The surface this nanobody covers is a helix, a short loop and the strand that follows, on a stress-response A/B barrel domain-containing protein from Actinomycetota.

Target sequence: MRRPVPGRAGPGRTLAGHSNEGKTMFRHVVLFTWAQEATEEQKAKIAEELRRLPGVISEIRAYTVGADAGVNPGNHQFAVVADFDDVDDYLVYRDHPAHQAVIAEHIKPVLASRAAAQFEV

Starting nanobody: QWQLVESGGGLVQAGGSLRLSCTASGFTGRIPLMGWYRQTAGNEREWVALILSDGSTDYADSVKGRFTISRDNAKNTVYLQMNSLKPEDTAVYYCTAVTDVDDWTLLKYWGQGTPVTVSS

Predicted starting complex, target first:
């Protein structure tokens, strides 16, 4: 069984609060499908608001947001991948007021379905 | 390689002002978001302010009206003007940059920190 070796050679600067040297990251993946009535403006606003979260929530180490490429039928329409140092940092993100506001104000009004998985990387 | 270099920290009396700066260099791609956090010993980092490349800003409630964030996109430099400083503003202040390394992925980077001490 091989241990993952993530991100060691990255930017070359020591980061305060920081260390993922020799440690795994905790990855949270969520997939969304929007209600039929969701507009392109509403979808774009969701992406915009999610992309602000790394600026407000210190525990986010990496954050990937994007629409499905449309290659296979039956895919969810939108993905968020968020990386944290550990599960406790993910819990801070989960319950963070800024994250909850994006969910309540932008996502829930147009959400048709949601799926999620979480794992160490 | 990339760098985030903070400056402007120091010792100041309550009611005084400081201006922090942070210059980002060596990043590939865009930097859509820069910001500031602070941390006191034994506590978690506290978000202070952010600024987007389009100039829009946001602030933590504890600093609104006293702190102003600004940005020079040509220099990839963010500033934090801190006025009416209080002893509770004493902390190590960290610059952050969030890069858009491709159309999908945002990566967050931290500076080394610059200490600010506000004496009563």

Every structure here is computed, and every verdict on binding comes from a prediction about the interface, not a measurement. Residues are numbered sequentially along each chain, and all substitutions are in the nanobody.

At the start, the nanobody's third binding loop, CDR3, pairs backbone to backbone with target Arg61, Tyr63 and Val65. CDR1, CDR2 and the framework gather around target Gly55, near the end of the helix. Each design is built on and compared with the best so far, called the working design.

The first design changes valine 98 to phenylalanine in CDR3, where the valine rests against target Pro54. This is predicted to destabilize the complex. No reliable pose emerges, perhaps because the ring needs more room than the site offers.

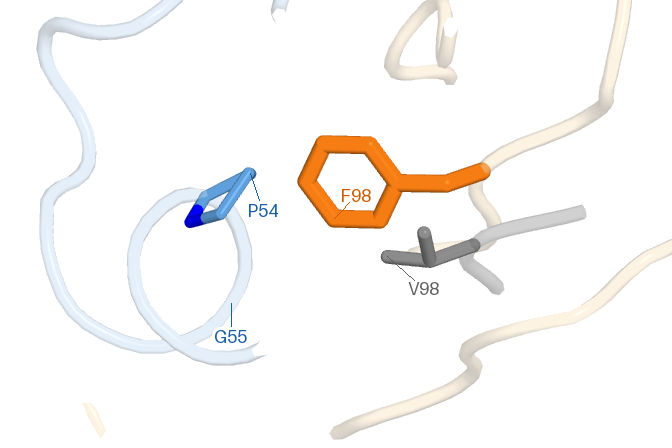
Valine 98 to phenylalanine beside target Pro54 and Gly55, with the old side chain gray, the new one orange and target residues blue. Here and below, any dashes link polar atoms that lie close in one sampled model; the description keeps to bonds found in a majority of the models.

Next come leucine 33 to aspartate and threonine 105 to glutamine. The CDR1 leucine touches target Arg52 and Gly55, and the CDR3 threonine hydrogen-bonds to target Thr64. The pair is predicted to destabilize the complex greatly. The nanobody cannot be placed with confidence, and either lost packing or a disturbed hydrogen bond could be responsible.

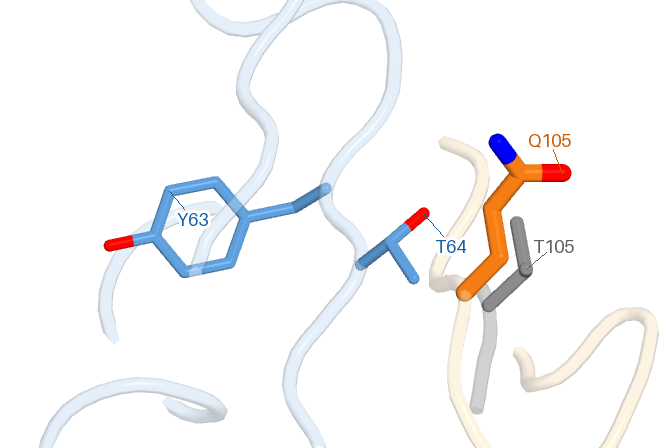
Threonine 105 to glutamine, laid onto the earlier pose, near target Tyr63 and Thr64.

Another design changes tryptophan 104 to valine and leucine 107 to isoleucine, both in CDR3. The tryptophan lies across target Thr64, Val65 and Gly66, and the leucine meets target Ala62. The prediction is a much more stable complex, and this becomes the working design. Val104 keeps the contact with target Thr64 and the backbone bond to Val65, while Ile107 only grazes the strand. The pose shifts, and nanobody Lys108 reaches target Ser58. Both new residues are beta-branched and may favor a strand conformation, though their effects cannot be separated.

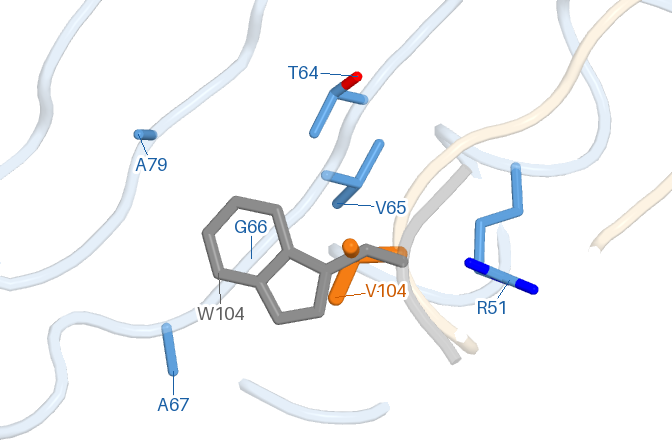
Tryptophan 104 to valine beside target Thr64, Val65 and Gly66.

The following design takes valine 104 to tryptophan and threonine 105 to serine, replacing residues that both contact target Thr64. It is predicted to destabilize the complex sharply. Ser105 keeps the hydrogen bond, while Trp104 lies against target Val65 and Gly66 in a shifted pose. The loss of beta-branching at either position may matter.

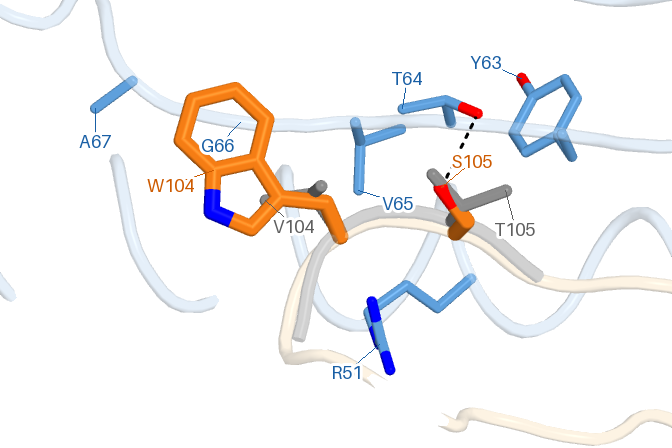
Valine 104 to tryptophan and threonine 105 to serine along target Tyr63 to Ala67.

Valine 104 to tryptophan is then paired with aspartate 100 to phenylalanine. The valine touches target Thr64, and the CDR3 aspartate forms a salt bridge with target Arg51. Predicted stability falls steeply. Phe100 merely brushes that arginine, Trp104 meets target Gly66, and the pose moves again. The tryptophan is a recurring suspect, but the lost salt bridge could contribute.

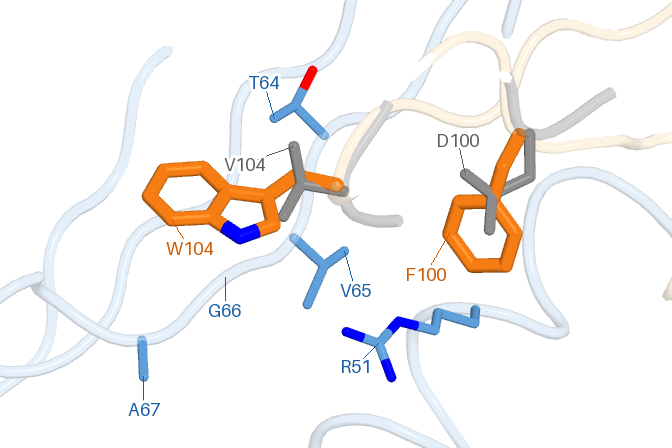
Valine 104 to tryptophan and aspartate 100 to phenylalanine, with target Arg51 and Thr64 to Ala67.

Now consider methionine 34 to threonine with aspartate 100 to arginine. The CDR1 methionine has no consistent target contact, while the aspartate pairs with target Arg51. Together they are predicted to destabilize the complex severely, leaving no dependable pose. Charge repulsion and altered packing inside the nanobody are both possible, and neither is established.

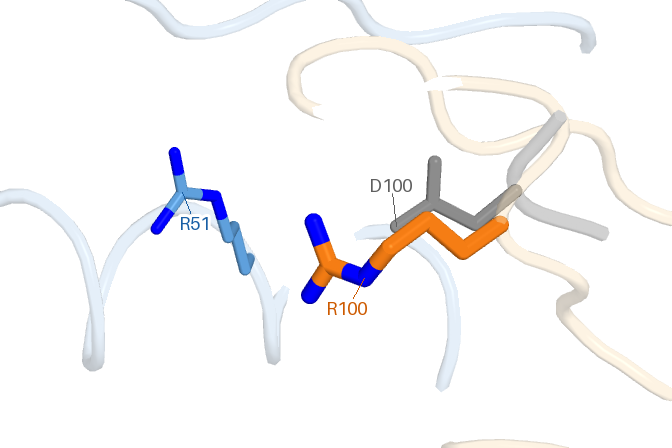
Aspartate 100 to arginine beside target Arg51.

In CDR2, leucine 52 to phenylalanine enlarges a side chain that leans on target Arg52. A large destabilization is predicted. With no trustworthy pose, the contacts offer no explanation.

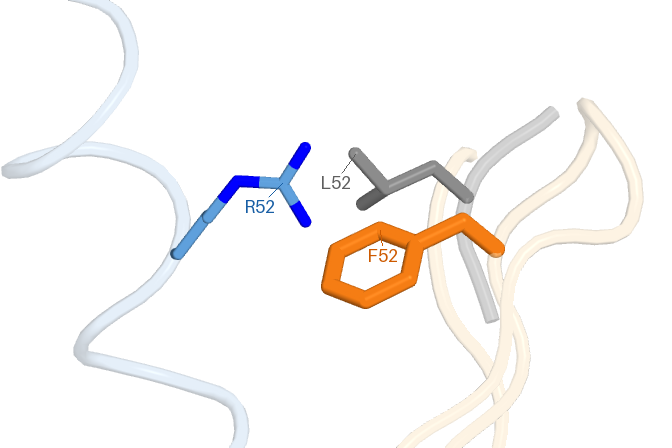
Leucine 52 to phenylalanine beside target Arg52.

Proline 32 to tyrosine alters a CDR1 residue with no lasting target contact. The substitution is predicted to stabilize the complex and joins the working design. Tyr32 now lies against target Arg51, although nanobody Lys108 loses its packing against target Ser58. The ring probably supplies reach that proline lacks, and aromatic faces suit arginine's flat charged group.

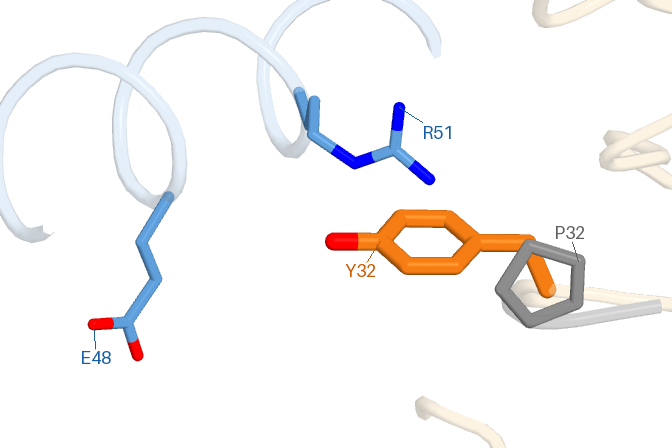
Proline 32 to tyrosine near target Glu48 and Arg51.

On this background come aspartate 102 to serine and valine 104 to tryptophan. The CDR3 aspartate has no regular partner on the target, and the valine sits against target Thr64. The design is predicted to destabilize the complex. Ser102 also finds no partner and Trp104 keeps the valine's contacts, so the interface does not reveal the cause.

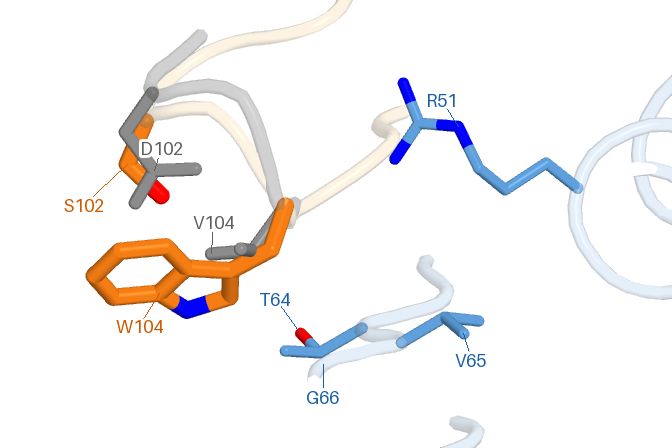
Valine 104 to tryptophan and aspartate 102 to serine, with target Arg51 and Thr64 to Gly66.

Aspartate 102 to threonine changes that noncontacting position alone. This too lowers predicted stability. Thr102 makes no steady contact, yet the pose shifts, suggesting that the aspartate acts through loop shape or overall charge. The preceding loss therefore cannot simply be assigned to tryptophan.

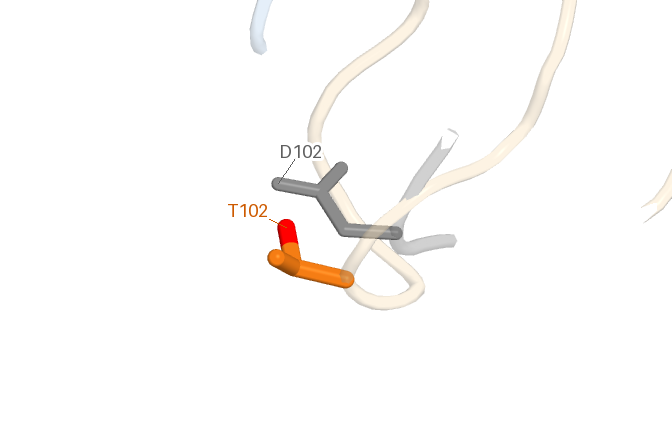
Aspartate 102 to threonine, with no target residue near enough to draw.

A broader design combines leucine 33 to tyrosine, aspartate 100 to asparagine, aspartate 103 to asparagine and tyrosine 109 to tryptophan. The leucine touches target Gly55 and the tyrosine target Ala16. Both aspartates engage target Arg51, the first by a salt bridge and the second through its backbone. The set is predicted to destabilize the complex greatly. No convincing pose remains to distinguish added bulk from lost charge.

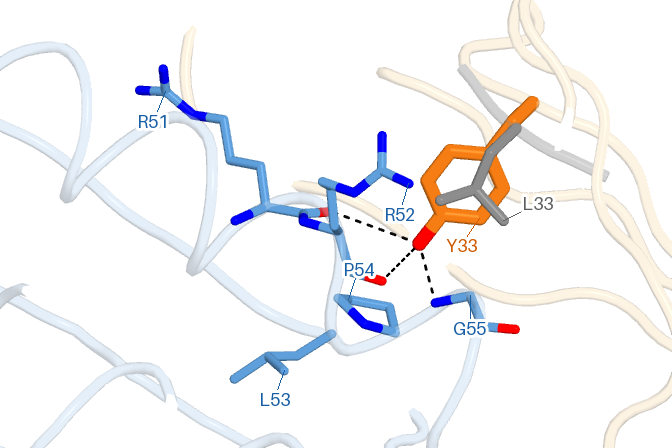
Leucine 33 to tyrosine near target Arg51 to Gly55.

Leucine 52 to phenylalanine returns, with the leucine still against target Arg52. This time predicted stability is essentially unchanged, and the working design stays. Phe52 keeps that contact, while at target Gly55, framework Tyr37 gains packing and Trp47 loses a hydrogen bond. The only sequence difference from the earlier attempt is Tyr32, which may steady the interface enough to tolerate the ring.

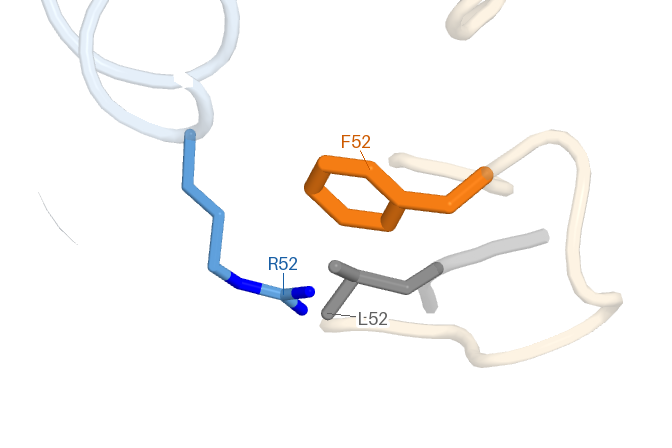
Leucine 52 to phenylalanine next to target Arg52.

Leucine 52 to phenylalanine then comes with three CDR3 substitutions: threonine 99 to valine, aspartate 100 to arginine and aspartate 103 to proline. The leucine meets target Arg52, the threonine has no steady partner, and the aspartates engage target Arg51. The combination is predicted to stabilize the complex, and all four are carried forward. Phe52 retains its contact, Pro103 skims target Arg51, and Val104 gains target Gly66. Arg100 puts a positive charge near target Arg51, so the salt bridge is dispensable here. The contacts explain the gain poorly; proline and valine may help shape the loop, but no single substitution can take the credit.

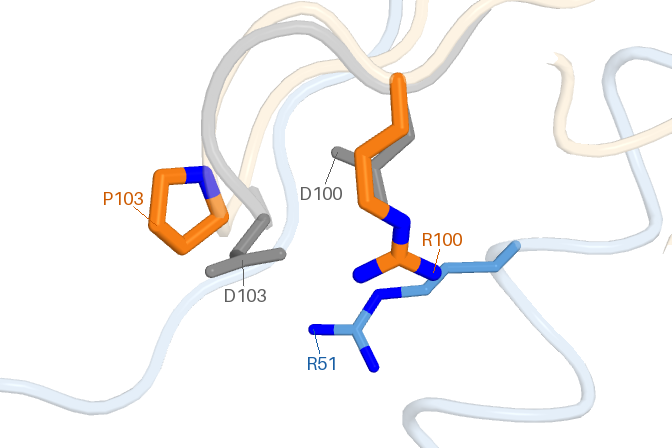
Aspartate 100 to arginine and aspartate 103 to proline around target Arg51.

The next design makes tyrosine 32 to phenylalanine, leucine 33 to phenylalanine, valine 98 to alanine and lysine 108 to glutamine. The first three old residues touch target Arg51, Gly55 and Pro54, respectively. The lysine hydrogen-bonds to the backbone of target Pro54, Ile57, Ser58 and Ile60. A far less stable complex is predicted, with no reliable pose. Losing the lysine's bonds is one plausible cause among several.

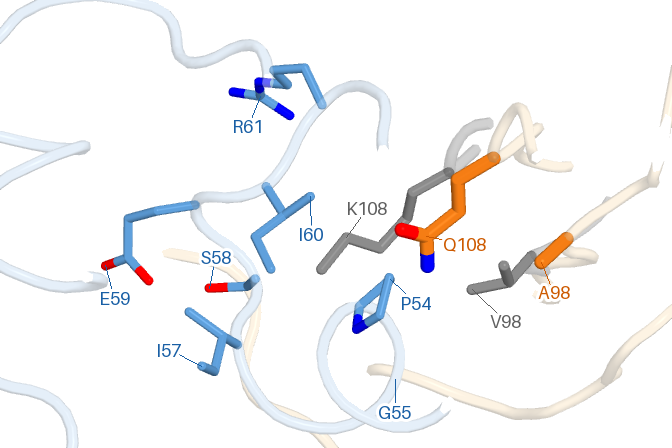
Lysine 108 to glutamine and valine 98 to alanine near target Pro54, Gly55 and Ile57 to Arg61.

Lysine 108 to methionine replaces that same hydrogen-bonding CDR3 residue on its own. It is predicted to destabilize the complex strongly. Met108 still touches target Pro54 and keeps the backbone pairing with target Arg61, but the side-chain hydrogen bonds disappear. This points to lysine's ammonium group, which suits the carbonyl oxygens exposed where a helix ends.

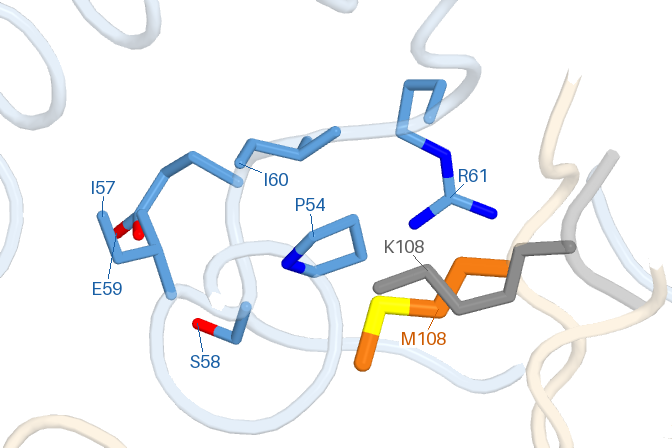
Lysine 108 to methionine among target Pro54 and Ile57 to Arg61.

Tyrosine 32 to arginine and phenylalanine 52 to leucine replace the rings resting on target Arg51 and Arg52. The predicted result is a large loss of stability. Arg32 holds no steady contact, Leu52 scarcely reaches its partner, and in the shifted pose Lys108 loses its bonds to target Ser58 and Ile60. Since leucine and phenylalanine were comparable once Tyr32 was present, the likelier cause is Arg32, which target Arg51 may repel.

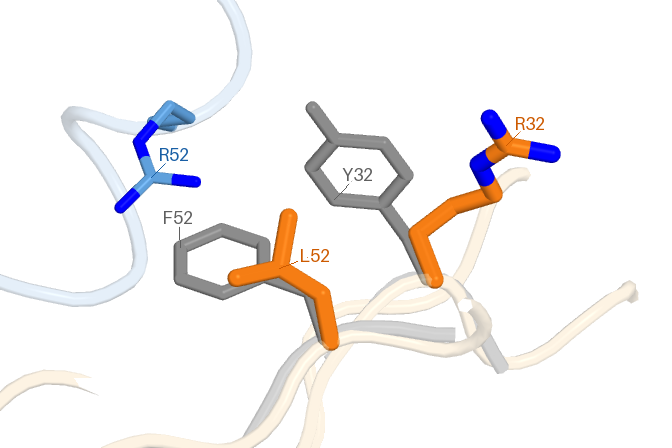
Tyrosine 32 to arginine and phenylalanine 52 to leucine with target Arg52, the old nanobody laid onto the new pose.

The best design overall carries Tyr32, Phe52, Val99, Arg100, Pro103, Val104 and Ile107. Its interface is confidently modelled, and its complex is predicted to be far more stable than the starting one.

Final nanobody: QWQLVESGGGLVQAGGSLRLSCTASGFTGRIYLMGWYRQTAGNEREWVALIFSDGSTDYADSVKGRFTISRDNAKNTVYLQMNSLKPEDTAVYYCTAVVRVDPVTLIKYWGQGTPVTVSS

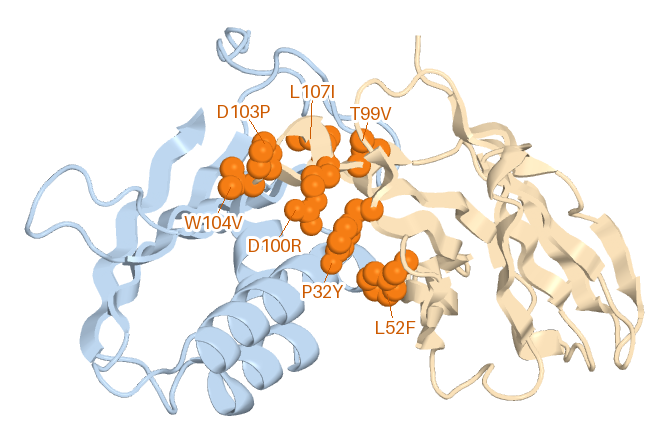
The final complex, with the target pale blue, the nanobody pale orange and side chains that differ from the start as orange spheres.

The predictions favor a binder that pairs CDR3 with the target strand from Arg61 to Val65 and offers Lys108 to the backbone where the target helix turns into the loop. Along the strand they favor beta-branched Val104, Thr105 and Ile107, though that evidence comes from combined substitutions. Over the helix they favor aromatic Tyr32 against target Arg51, compact Val98 against target Pro54 and Leu33 against target Gly55, with framework Tyr37 bonding to the nearby target backbone. With Tyr32 present, nanobody position 52 accepts leucine or phenylalanine, and Asp102 is worth keeping despite its lack of contacts. The predictions argue against removing the charged tip at nanobody position 108 or putting a bulky ring at 98 and, less conclusively, against tryptophan at 104, arginine at 32 or replacing Leu33.